# Fitting a minibinder to a cupin's histidines

A histidine, sitting on a strand directly after an arginine, marks this site on a cupin type-2 domain-containing protein from Aquificaceae. More histidines, arginines and prolines surround it, and a 74-residue helical minibinder lies against them. Every structure and outcome here is computed, not measured.

Target: MKVNLLKVPFDESRTRHTLAYDSKEARLVVFSMPPGSEVPPHTSPSRVLLYCAKGSGEFLKGKDWIAVEEGDVVACEPLEPHGMKASTPMIVVATIAPAP

Starting binder: QIFTEERFYAEVYELFGGNPEATEKAREYLREHPEILEAMLAVKNESGASVEDLFEIFSAEYGMEEIYELLEAR

Structure prediction before any mutation:
Amino acid sequence: MKVNLLKVPFDESRTRHTLAYDSKEARLVVFSMPPGSEVPPHTSPSRVLLYCAKGSGEFLKGKDWIAVEEGDVVACEPLEPHGMKASTPMIVVATIAPAP
Amino acid sequence: QIFTEERFYAEVYELFGGNPEATEKAREYLREHPEILEAMLAVKNESGASVEDLFEIFSAEYGMEEIYELLEAR
Repeated sequence: MKVNLLKVPFDESRTRHTLAYDSKEARLVVFSMPPGSEVPPHTSPSRVLLYCAKGSGEFLKGKDWIAVEEGDVVACEPLEPHGMKASTPMIVVATIAPAP
Repeated sequence: QIFTEERFYAEVYELFGGNPEATEKAREYLREHPEILEAMLAVKNESGASVEDLFEIFSAEYGMEEIYELLEAR
């Protein structure tokens, strides 16, 4: 299976996601975020890796909002707060392992 | 908690355009997955996130595809 993570649908009015892969061991979703949009702090029982595939913004890891740009990855531990803020149009690839 | 849950589902009803069937599907799903509802309410209480944003986040990270399709179809 092949998915181009940079050619996902983009809604300029709000954050959307695209399911790119789903299995027991891993789930891959792509968030398309218009500038100024946010995904509020939340937790997961799984490990979540956030990859800024395009654009720039901030990723939350625990208590720290970390500035990110294209190419940056932030890894969050199970139950560790994570979230996202888009400064520009931003594409974030989230890997969730194991799948919930 | 009861007051917050009632308000949550009132917002879900509005999100689905006043569609009671879609709202009931979401309610039934979350009743069977109370840990997801608890997590959603926690985020809503802490951040003030809209129900629309909550369904986006939790559908992405918890795999609520059937409910997400209802959101997409509205």

The binder's fourth helix makes most of the initial contacts, helped by the third and fifth. Residues belong to the binder unless marked as the target's.

## Trial 1

Relative to the starting design, Glu52 to Asp, Ser59 to Lys and Glu61 to Ile make the predicted interaction weaker. Ile61 cannot make glutamate's hydrogen bonds to target His42 and His82. Asp52 keeps only its salt bridge to target Arg14, while Lys59 trades a backbone hydrogen bond to target Arg27 for packing against target His17.

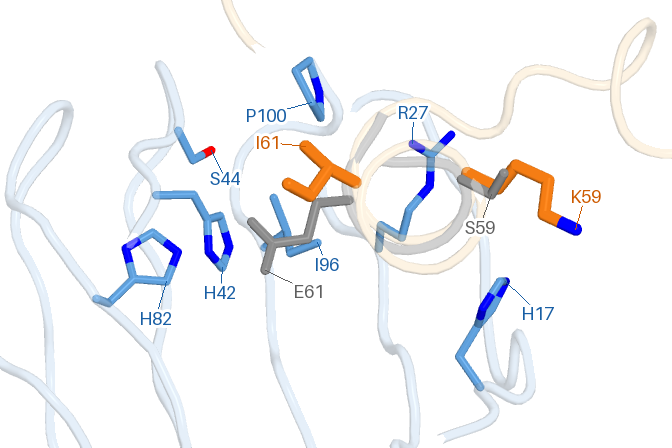
Glu61 to Ile and Ser59 to Lys (old side chains gray, new orange), with target His17, Arg27, His42 and His82 in blue. The close-ups each come from a single predicted structure, whose polar contacts are dashed; the text follows the consensus of the predictions, so the two can differ.

## Trial 2

Glu56 to Asp, Ile57 to Leu and Glu65 to Asp seem to disfavor complex formation in the model. Leu57 keeps isoleucine's partners, but the shorter Asp56 loses its hydrogen bonds to target His17, and Asp65 loses steady contact. Reach may matter as much as charge.

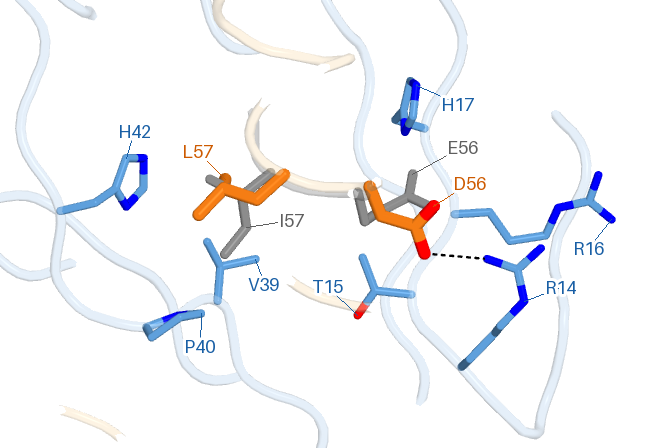
Glu56 to Asp and Ile57 to Leu, with target Arg14, His17, Pro40 and His42.

## Trial 3

The likely effect of Leu41 to Ile and Glu65 to Asp is stronger predicted binding. Position 41 has no steady target contact either way. Asp65 leaves target Leu19 but keeps the salt bridge to target Arg27, and Tyr62 gains a hydrogen bond to target Thr43's backbone, which may help. Both substitutions carry forward.

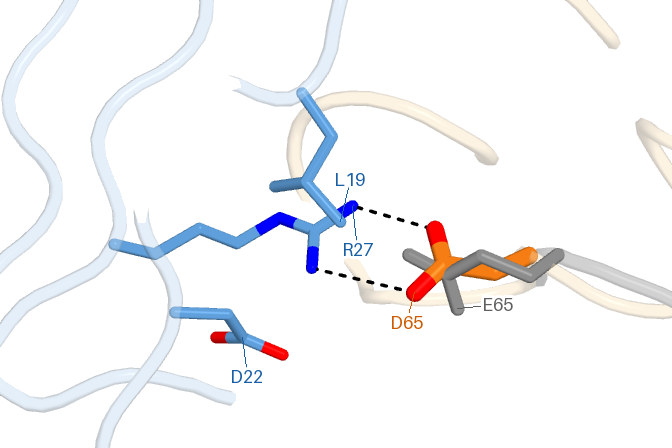
Glu65 to Asp, with target Leu19, Asp22 and Arg27.

## Trial 4

Next to the running best, the variant with Glu52 to Leu and Tyr68 to Gln is predicted to bind worse. Leu52 still touches target Arg14 but cannot pair with its charge. Gln68 replaces ring packing against target His17 with a hydrogen bond, and Asp65's salt bridge disappears.

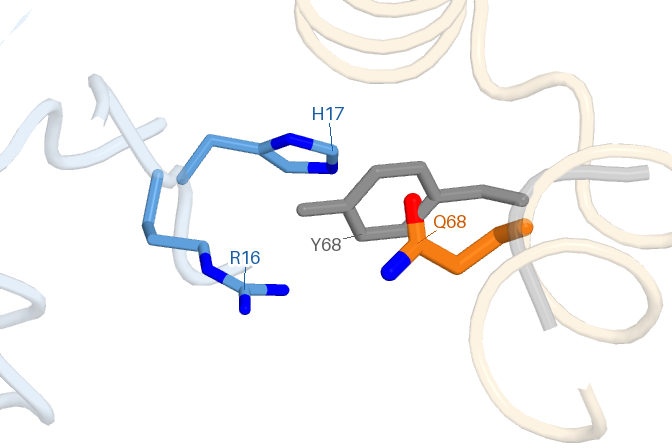
Tyr68 to Gln, with target Arg16 and His17.

## Trial 5

With Glu14 to Pro, Leu30 to Phe and Glu52 to Leu, the binder is expected to rank far below the running best. No reliable complex emerges. Positions 14 and 30 had no steady target contact, but proline lacks a backbone NH and could disrupt the first helix.

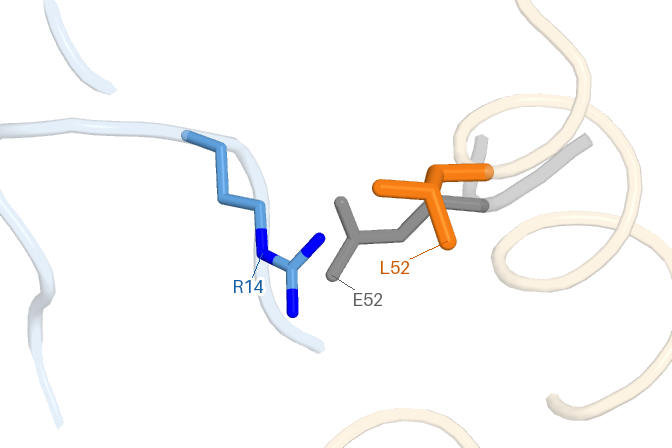
Glu52 to Leu, with target Arg14.

## Trial 6

Ser47 to Met, Ile57 to Tyr and Glu72 to Asp make the predicted interaction much weaker, leaving the binder's placement uncertain. Ser47 rested against target Pro40, and Ile57 against target Val39, Pro40 and His42, so larger replacements may crowd that patch. Shortening Glu72 could also strain its salt bridge to target Arg16.

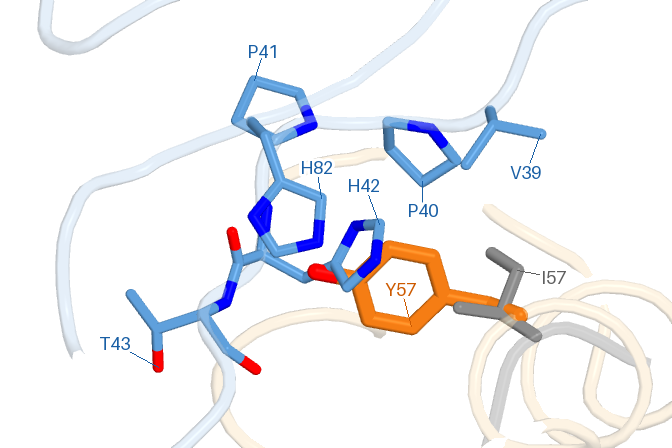
Ile57 to Tyr, overlaid on the earlier pose, with target Val39, Pro40 and His42.

## Trial 7

Glu52 to Leu and Ile57 to Lys seem to strongly disfavor complex formation in the model. With no convincing arrangement to inspect, one plausible cause is that lysine puts a charge where isoleucine supplied nonpolar packing.

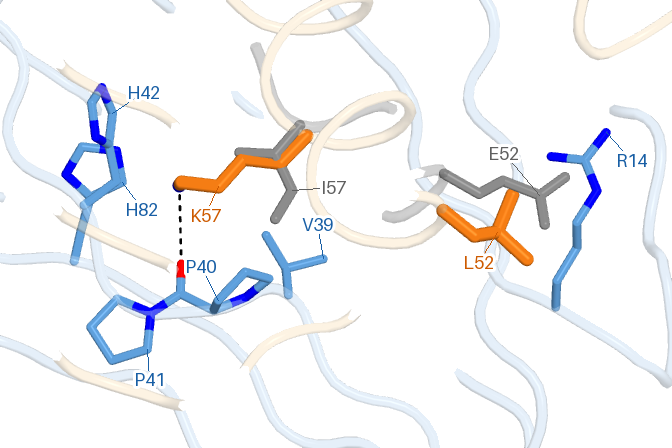
Ile57 to Lys and Glu52 to Leu, with target Arg14, Val39, Pro40 and His42.

## Trial 8

The predicted effect of Glu52 to Leu and Phe55 to Leu is that binding gets much stronger. Leu52 lies against target Arg14, Glu56 adds a salt bridge to target Arg16, and Ala60 reaches target Val29. Position 55 makes no steady target contact, but since Leu52 previously appeared in losing variants, the smaller Leu55 may help the helix settle. Both substitutions are kept.

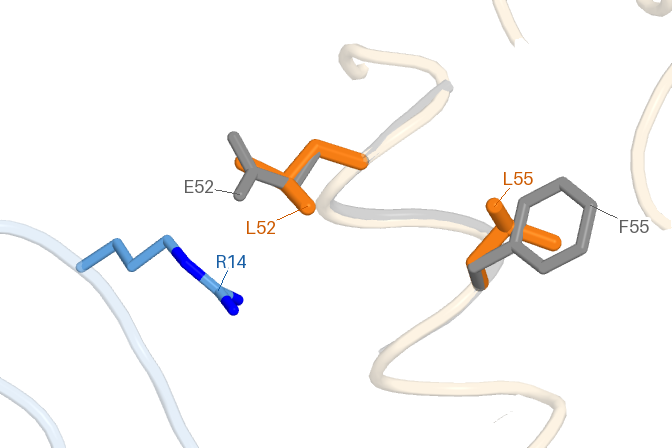
Glu52 to Leu and Phe55 to Leu, with target Arg14.

## Trial 9

Next to the running best, the variant with Glu61 to Leu, Tyr62 to Lys and Leu71 to Met binds worse in the model. Leu61 touches target Phe31 and His42 but, like isoleucine earlier, forfeits the histidine hydrogen bonds. Lys62 loses tyrosine's packing against target Pro45, and position 71 stays outside the interface.

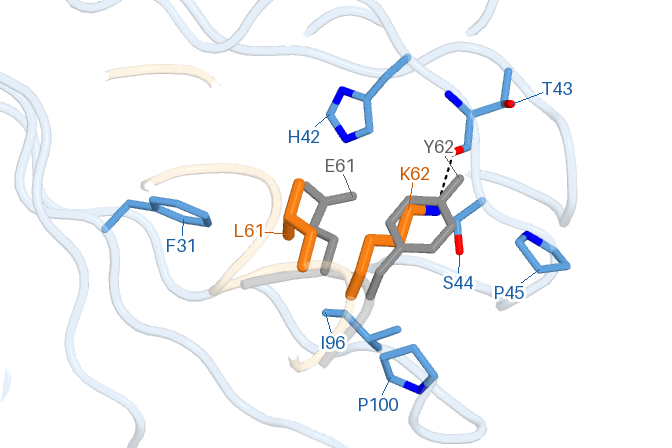
Glu61 to Leu and Tyr62 to Lys, with target Phe31, His42, Thr43 and Pro45.

## Trial 10

With Glu14 to Pro and Leu30 to Phe, the binder is predicted to rank far below the running best. Neither position steadily touches the target, yet contacts slip elsewhere, including Glu56's salt bridge to target Arg16. That suggests an indirect effect through the binder's fold.

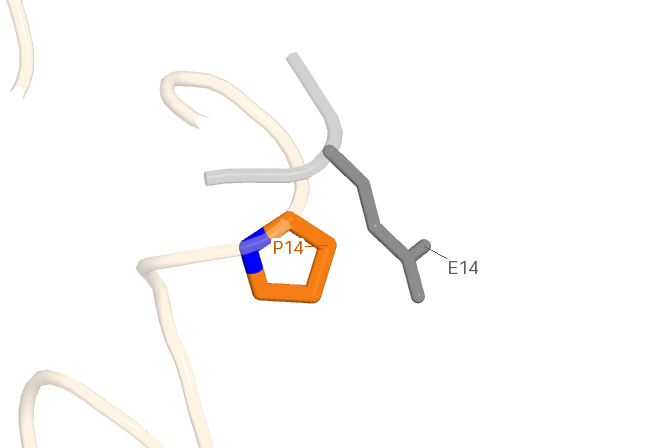
Glu14 to Pro, with the binders overlaid and no target residue near enough to draw.

## Trial 11

Ala60 to Leu, Glu61 to Gln and Arg74 to Gln make the computed interaction much weaker, with no dependable placement. Alanine's methyl group fitted against target His17, Val29 and Phe31, where leucine may be too large. Gln61 also removes the charge beside target His42 and His82.

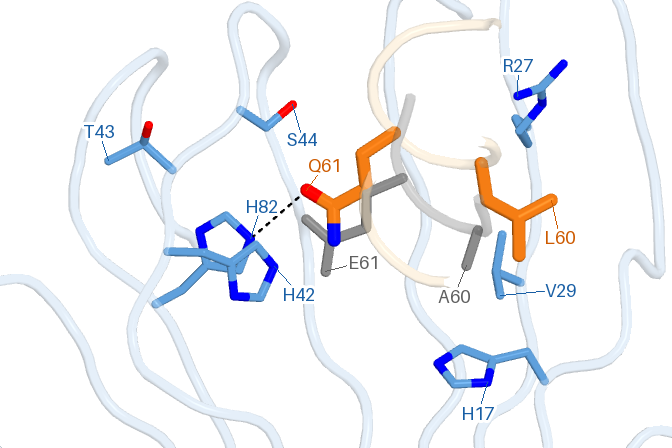
Ala60 to Leu and Glu61 to Gln, with target His17, Val29, His42 and His82.

## Trial 12

Ala60 to Lys and Glu72 to Tyr are predicted to strongly disfavor complex formation. The binder docks differently, and neither new side chain finds a steady partner. Lysine probably suits alanine's snug spot poorly, and tyrosine cannot replace the salt bridge to target Arg16.

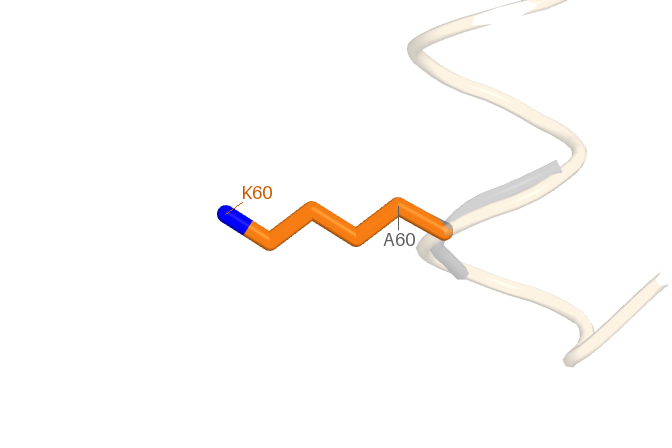
Ala60 to Lys, with the binders overlaid and no target residue within drawing range.

## Trial 13

The expected effect of Leu30 to Phe, Ser50 to Pro and Tyr62 to Trp is stronger binding. Trp62 gives up the hydrogen bond to target Thr43 but spans target Pro45 and Pro100, whose rings suit a broad aromatic face. Phe30 and the loop residue Pro50 lie outside the interface, though either could contribute. All three carry forward, and tolerance of Phe30 points to Pro14 as the likelier problem in trial 10.

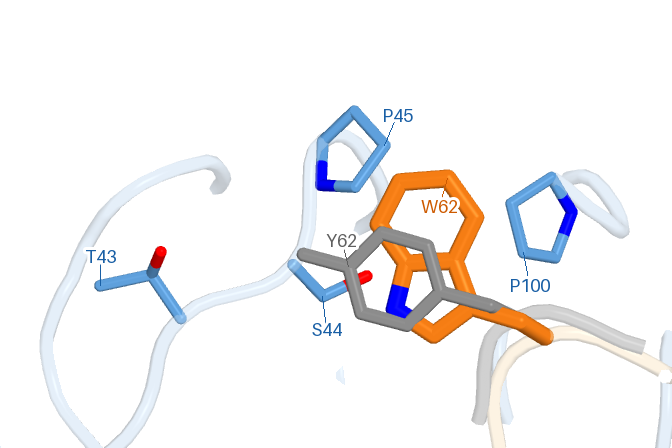
Tyr62 to Trp, with target Thr43, Ser44, Pro45 and Pro100.

## Trial 14

Next to the running best, the variant with Leu52 to Met and Glu56 to Leu is predicted to bind far worse. Glu56 formed salt bridges with target Arg14 and Arg16 and hydrogen bonds with target His17. Leu56 loses that network, and Met52 only grazes target Arg14.

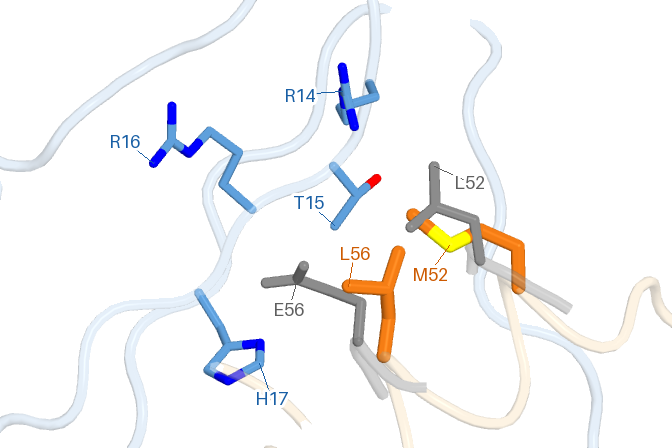
Glu56 to Leu and Leu52 to Met, with target Arg14 through His17.

## Trial 15

With Glu56 to Trp, Glu61 to Tyr and Glu72 to Ser, the binder is expected to rank far below the running best. The model cannot place it reliably. Removing the acidic partners of the target's arginines and histidines while adding bulky rings probably spoils both charge and shape matching.

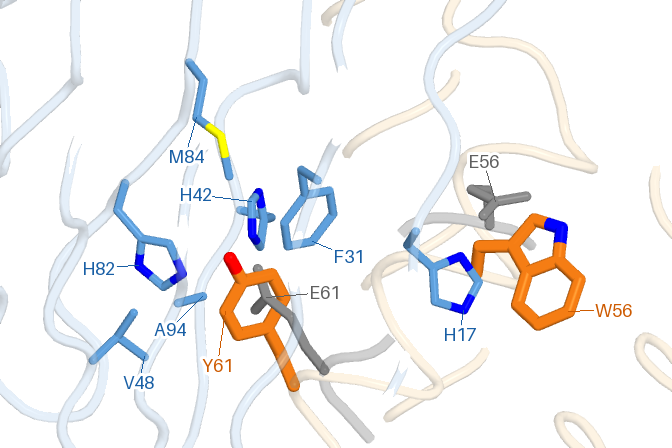
Glu56 to Trp and Glu61 to Tyr, with target His17, Phe31, His42 and His82.

## Trial 16

Ser47 to Leu and Ala49 to Glu make the predicted interaction much weaker. Both small residues sat against target Pro40, so larger ones may hold the binder away, although the complex is too uncertain to confirm this.

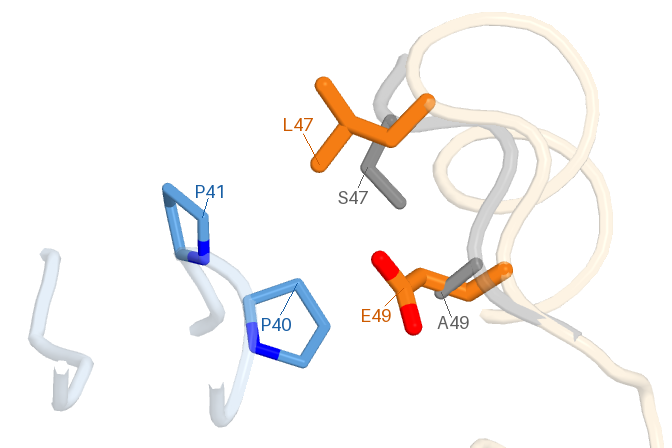
Ser47 to Leu and Ala49 to Glu, with target Pro40 and Pro41.

## Trial 17

Glu56 to Ser and Ala60 to Tyr seem to strongly disfavor complex formation in the model. Tyr60 finds room against target His17, Leu19 and Val29, so bulk can fit here. Ser56 merely touches target His17, however, and the new packing apparently cannot repay the lost salt bridges and hydrogen bonds.

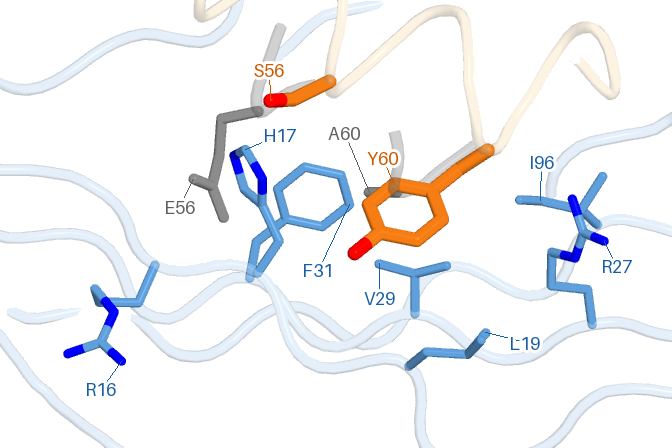
Glu56 to Ser and Ala60 to Tyr, with target Arg16, His17, Leu19 and Val29.

## Trial 18

The predicted effect of Glu56 to Leu and Arg74 to Lys is much weaker binding. Lys74 avoids arginine's like-charge approach to target Arg14, but Leu56 again loses the polar network, and Ala60 slips off target His17 and Phe31.

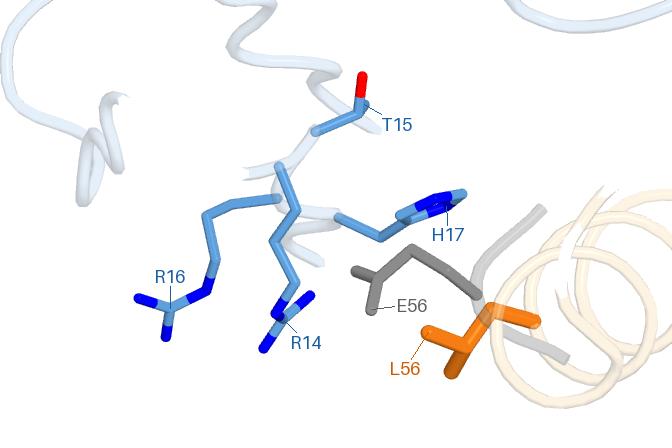
Glu56 to Leu, with target Arg14, Thr15, Arg16 and His17.

## What this target wants

The best design comes from trial 13 and is predicted to bind far better than the start. It carries Phe30, Ile41, Pro50, Leu52, Leu55, Trp62 and Asp65.

Final binder: QIFTEERFYAEVYELFGGNPEATEKAREYFREHPEILEAMIAVKNESGAPVLDLLEIFSAEWGMDEIYELLEAR

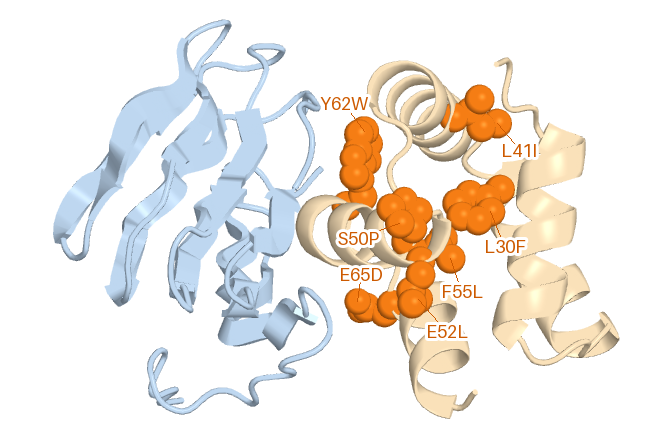
The final complex, with the target pale blue, the binder pale orange and substituted side chains as orange spheres.

The predictions favor keeping glutamates on the fourth helix: Glu56 for target Arg14, Arg16 and His17, and Glu61 for target His42 and His82. Every variant replacing either fares worse. Tyr68 and Glu72 support them at target His17 and Arg16.

Around these, the predictions favor nonpolar Ile57, compact Ala60, small residues at 47 and 49 beside target Pro40, and a broad aromatic at 62 against target Pro45 and Pro100. Leucine serves at 52 when paired with Leu55, a hint that positions outside the interface matter too.

They disfavor shortening or removing the key glutamates, lysine at 57 or 60, extra bulk around target Pro40, and proline within the first helix. Because every trial combines substitutions, these preferences remain inferences from recurring patterns.